User: The target is a porin family protein from Muribaculaceae: MKNTIISLLLAMAGVAAQAQVGDWSVGAQMNFGSKNSMAGIGAQVQVEIAQHLRVAPEFIYYFKDNGVKDYNVNLNAQYVIGTGAPGLNVYPIAGLTYAHFSEDALYGSDTFNRVGANVGCGVEYNISGSPISFFAEERVQILKDWTQSVTTFGIKYKF
The starting design is a 92-residue minibinder: SEVLTLIFITIALAFIILHLYLAAIIDAADYKDDVAKIEEKRKNGEISDDEDERQLKEAYDYYEGRKRRIERNMKKYTKLFTYNLKRLLKAQ

Predicted starting complex, target first:
């Protein structure tokens, strides 16, 4: 795990706290990509920047599969829509993605990078009287030669 | 609450089914692109007719293998979704 990625996530959380914009949350997640059947773990920060609108920086580390491992940095916008059921919201997602791939080679690793877009949606359940929420997201990650569907399940804490 | 838990499980299964559907669409588009690239190489004289045939077979076999896995998982998760949806509707 790169210290640069951890520092970036901490900086994003620090900026959100310093700006004192609406509510913010930090979540831990499992991610499942359709390309190469990769599974991963990740984290996202959700910052409400206007009524119903959240910005969510996100980091995902995908475990090695078929000799390929990657990490993925995203910056997503989420528009929160209530469903009428208490605590249950849905949110379309649109954003930017950066993927770094590392592939095993005979004498080390070959690496390459892709920049692209995210389009998807999520659902969240906010537990009454608790800072804890559950969420699930589905997105298409559009990347040259590496386009995939990504399913996410996670838990978040609202500050 | 038990009802809210069933709601989330049912929605999560719907997302898994959506994931598989999107994966199938993406795989089909990838396959079409792979075939187009292989045929362009043959037209440009970059690969022989024998190599063209070999690469086309490899692309097809890869796509079919993934398609079969998606179809198996789709059947499994659709059954789970239906089961949990019925439980949710009874809990109303």
Where does it sit on the target?

Reply: Every structure and binding effect described here is computed, not measured. The binder's first helix lies across the target's strands. Binder Leu4, Phe8 and Ile11 cover the patch around target Val123 and Tyr125, while binder Phe15 rests on target Cys121 to Val123 and Ala136 to Glu138. Binder His19 hydrogen-bonds to target Glu138, Ser149 and Thr151. At the target's loops, binder Asp30 forms a salt bridge with Lys35, and binder Arg66, on the second helix, hydrogen-bonds to the backbone of Ser34.

User: Would A23R be a step backward for this binder?

Reply: Yes, predicted binding worsens sharply. Binder Ala23, on the first helix, only grazes target Ser34 and Ser149. Arginine presses against Ser34, and binder Leu4 and Phe8 pick up contacts farther away. These gains don't explain the drop, but a long, positive side chain may fit poorly beside the loop bearing target Lys35.

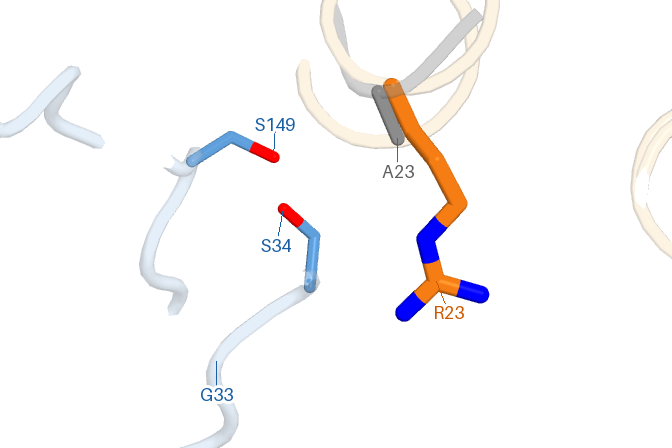
A23R, with the old side chain in gray, the new one in orange, and target Gly33, Ser34 and Ser149 in blue. These views use one predicted model apiece and draw its polar contacts as dashes; a bond that most other predictions lack is treated as absent in the text.

User: I'm worried H19M might wreck binding. Should I be?

Reply: No, it seems to leave predicted binding alone, although the binder adopts a different pose. Histidine's hydrogen bonds disappear, and methionine lies against target Val55 and Ala77 instead. This suggests that His19 helps specify where the helix sits. The starting design is retained.

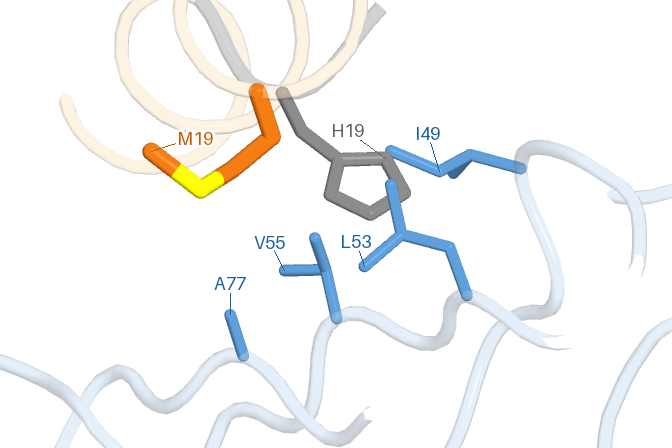
H19M, with the old binder laid onto the new pose, near target Ile49, Leu53, Val55 and Ala77.

User: Describe the change in predicted affinity resulting from A12Y.

Reply: Predicted affinity falls. Binder Ala12, on the first helix, just reaches target Phe153, and tyrosine makes fuller contact with it. However, binder Phe8 loses target Phe135, so accommodating the larger ring may shift the helix unfavorably.

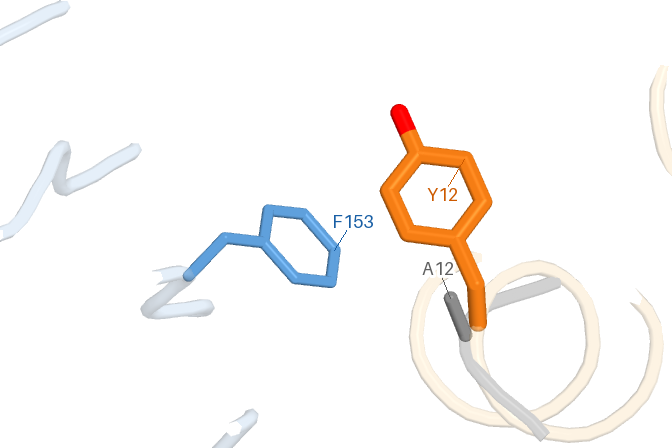
A12Y beside target Phe153.

User: Would L18K set this binder back?

Reply: Yes, binding is predicted to become much worse. Binder Leu18, midway along the first helix, rests against target Glu138. Lysine could in principle pair with that glutamate, but this candidate has no reliable pose, so its contacts cannot explain the loss.

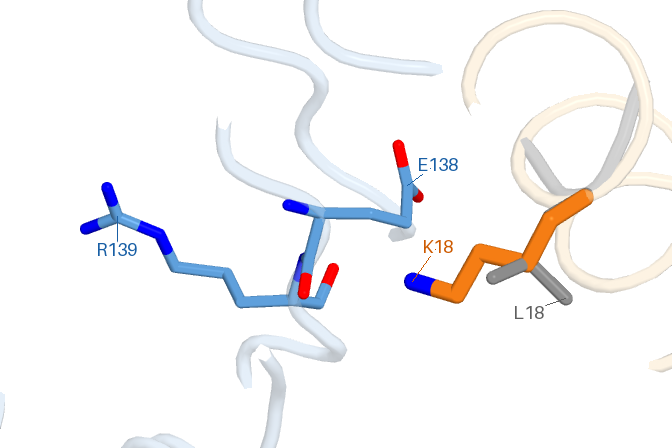
L18K laid onto the earlier design's pose, near target Glu138 and Arg139.

User: Should I worry that A23T might spoil binding?

Reply: No, predicted binding stays about the same. Where alanine makes only glancing contact, threonine sits against target Ser34 and hydrogen-bonds to target Ser149. The position appears to tolerate a small polar group, though the new bond may only repay the cost of displacing water. The change isn't kept.

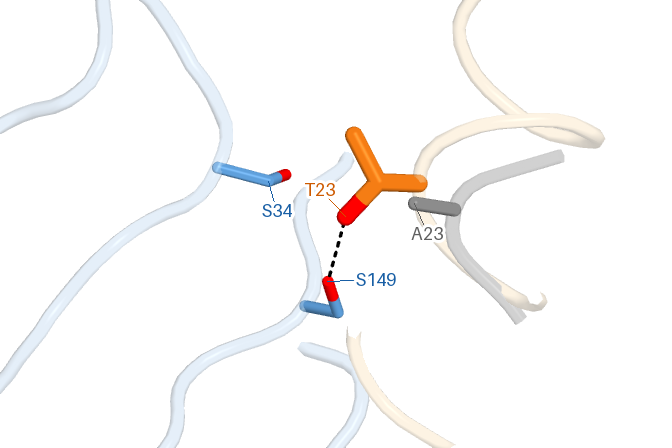
A23T beside target Ser34 and Ser149.

User: What happens to predicted affinity with F8V?

Reply: It holds steady. Binder Phe8 covers target Val123, Tyr125, Phe134 and Phe135, whereas valine makes no lasting contact, and binder Ile11 also loses Val123. The ring apparently contributes less than its broad footprint suggests. The starting design remains the best design so far.

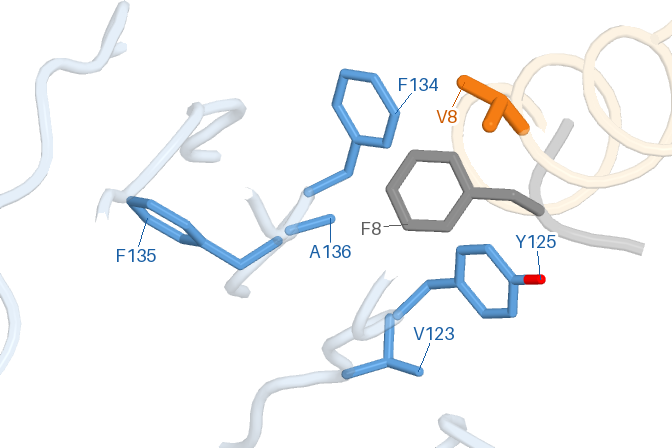
F8V near target Val123, Tyr125, Phe134, Phe135 and Ala136.

User: Would F15W be a step backward?

Reply: Yes, modelled binding worsens. Tryptophan adds a hydrogen bond to target Glu138 but gives up phenylalanine's contacts with target Cys121 and Gly122. Binder Leu4 also loses target Tyr125, and binder Phe8 loses target Phe134 and Phe135. The bigger ring may keep the helix from lying snugly on the strands.

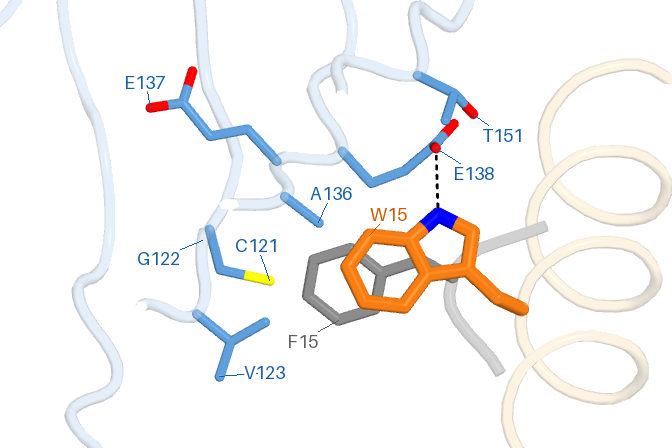
F15W among target Cys121, Gly122, Val123, Ala136 and Glu138.

User: I'm worried R69M might damage binding. Should I be?

Reply: No, it is predicted to enhance it, and this becomes the best design so far. Binder Arg69, on the second helix, has no persistent target contact, and methionine merely brushes target Ser37. Some first-helix contacts are even lost, so packing doesn't explain the gain. Removing a positive charge near the loop bearing target Lys35 may help.

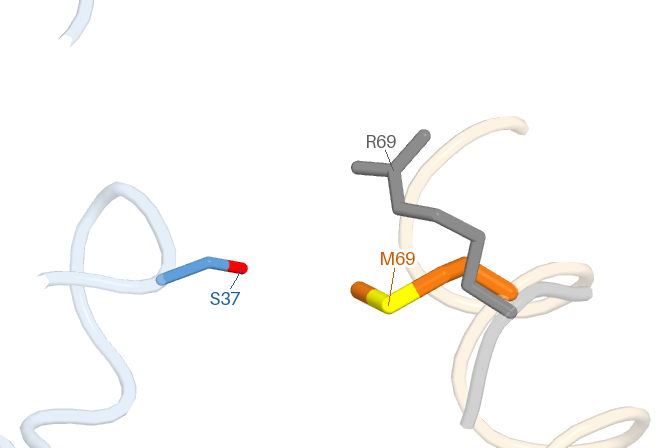
R69M beside target Ser37.

User: Describe the effect of F15W, R66K and M69I together.

Reply: Predicted affinity falls steeply against the R69M design. Binder Trp15 again hydrogen-bonds to target Glu138, while binder Phe8 loses target Tyr125 and Phe134. Binder Lys66 lacks arginine's bond to the target Ser34 backbone and puts its positive charge close to target Lys35. Binder Ile69 loses the light contact with target Ser37. Charge repulsion and the bulky ring are both plausible causes, but their shares can't be separated.

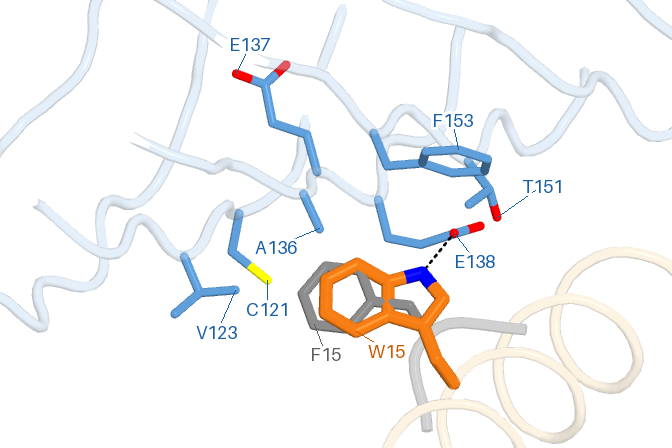
F15W near target Val123, Ala136, Glu138, Thr151 and Phe153.

User: Would R66E be a step backward for this binder?

Reply: No, a predicted step forward, and it is carried along with R69M. Glutamate gives up arginine's hydrogen bond and only skims target Ser34 and Ser37. Its negative charge may better suit the neighborhood of target Lys35. Distant contacts shift too: some lapse, while binder Ser1 gains a backbone hydrogen bond with target Tyr125, and binder Leu4 and Ile7 reach target Pro86 and Leu88, respectively.

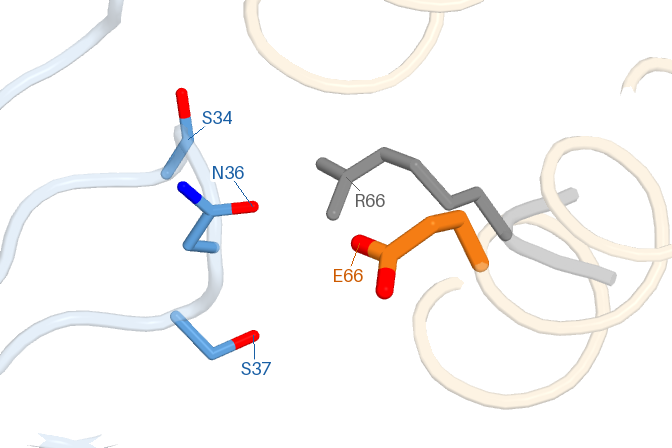
R66E near target Ser34, Asn36 and Ser37.

User: Should I be concerned about combining L4F, L18V and Y62F?

Reply: Yes, binding is predicted to worsen relative to the best design so far. Binder Phe4 adds target Ala85 to leucine's contacts with Pro86 and Tyr125. The shorter binder Val18 scarcely reaches target Glu138, and binder Phe62, on the second helix, loses tyrosine's faint contact with target Asn36. Those losses may outweigh the added packing, though no single change can be blamed.

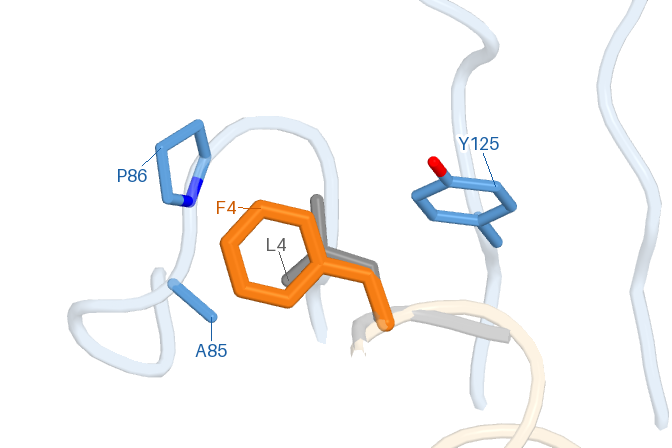
L4F beside target Ala85, Pro86 and Tyr125.

User: How does predicted affinity respond to L4Y, I26F and D30Y?

Reply: It rises, and all three first-helix changes join the best design so far. Binder Tyr4 keeps leucine's contacts and adds target Ala85. Binder Phe26 keeps isoleucine's contacts with target Thr147 and Gln148 and extends to Val140 and Ser149. Binder Tyr30 trades the salt bridge for packing against target Lys35, Asp145 and Trp146, and hydrogen-bonds to the backbones of Asp145 and Thr147. Binder Glu66 also gains a hydrogen bond to target Ser37. The rings at 26 and 30 plausibly fill space where the strands meet the loops, but the credit belongs to the set.

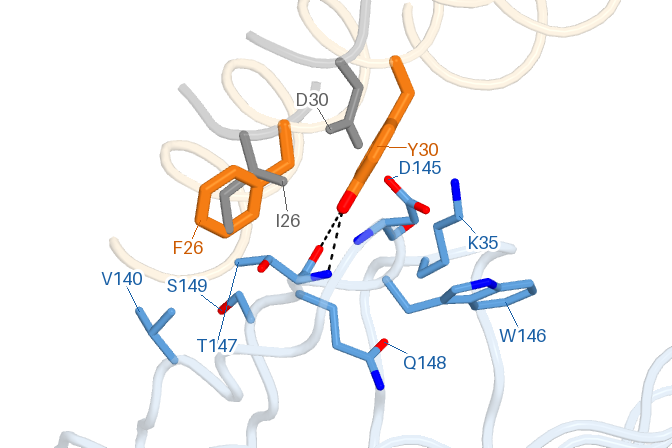
I26F and D30Y among target Lys35, Val140 and Asp145 to Ser149.

User: Would Y4G be a step backward?

Reply: No, in the predictions it is more like standing still. Glycine loses tyrosine's packing against target Ala85, Pro86 and Tyr125, leaving only slight contact with Leu88 and Tyr125. That suggests the preceding gain comes mainly from Phe26, Tyr30 or both. The best design so far keeps Tyr4.

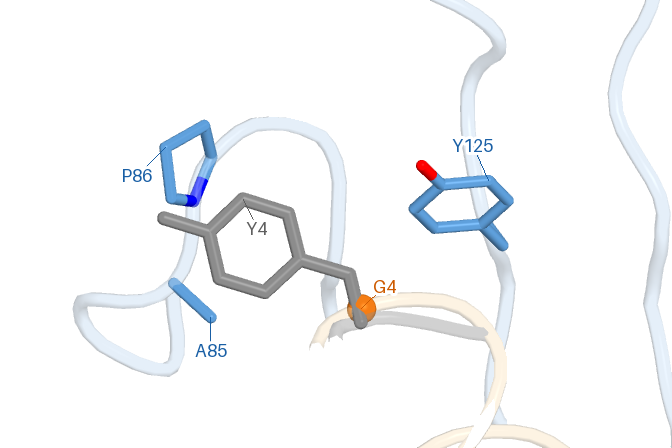
Y4G near target Ala85, Pro86 and Tyr125.

User: I'm worried L18Y might wreck binding. Should I be?

Reply: No, computed binding hardly moves, and Leu18 stays. Tyrosine has less contact with target Glu138 than leucine does, and binder His19 stops packing against that residue too. Close contact with Glu138 therefore seems dispensable, and lysine's poor result at position 18 may reflect its charge more than lost packing.

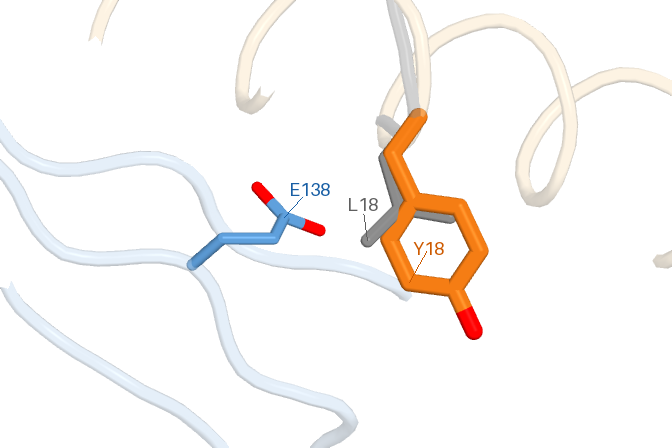
L18Y beside target Glu138.

User: Describe the change in predicted affinity resulting from F8W, L22V and M69Y.

Reply: Predicted affinity falls sharply. Beforehand, binder Phe8 lies in the patch around target Leu88, Tyr125 and Phe134, binder Leu22 meets target Ser149, and binder Met69 grazes target Ser37. The candidate can't be placed with confidence, so its new contacts are unknown. Larger rings might crowd the interface, or valine might weaken the helix, but neither effect is isolated.

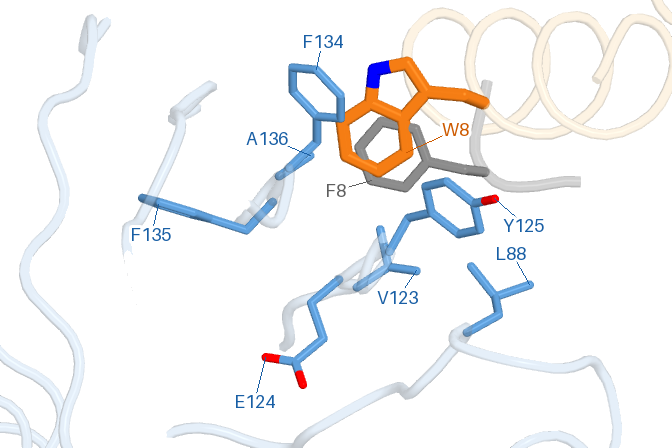
F8W near target Leu88, Val123, Tyr125, Phe134 and Phe135.

User: Which design is best overall?

Reply: It is the one carrying L4Y, I26F, D30Y, R66E and R69M: SEVYTLIFITIALAFIILHLYLAAIFDAAYYKDDVAKIEEKRKNGEISDDEDERQLKEAYDYYEGEKRMIERNMKKYTKLFTYNLKRLLKAQ
Its predicted binding is far better than the starting design's, and its interface is modelled with confidence.

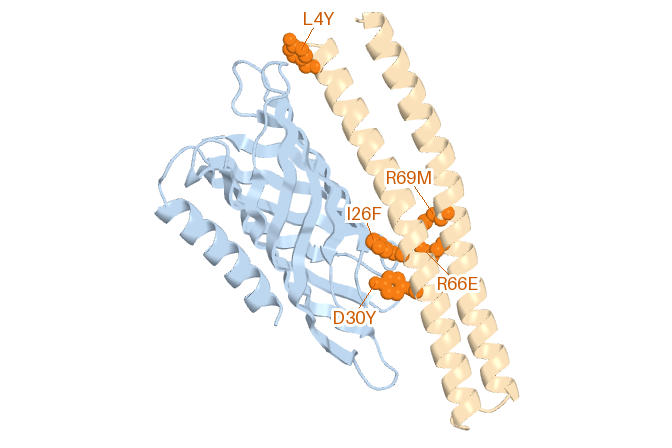
The whole final complex, with the target in pale blue, the binder in pale orange, and side chains that differ from the start as orange spheres.

User: What does this target want from a binder?

Reply: The predictions favor a largely nonpolar helix across the strands. At its center, binder position 15 prefers phenylalanine to tryptophan, and His19 appears to set the pose through hydrogen bonds to target Ser149 and Thr151. Toward the loops, they favor binder Phe26 and Tyr30 together, offering aromatic surface and a hydroxyl that can reach the target backbone. On the second helix, glutamate at 66 and methionine at 69 each do better than arginine, possibly because target Lys35 is nearby.

Binder positions 4 and 8 each tolerate a smaller side chain despite their contacts. The predictions favor keeping 12 and 23 small and 18 uncharged, as leucine or tyrosine. They argue against extra bulk at 12 and 15, lysine at 18, and positive charge facing the target loop from Ser34 to Ser37.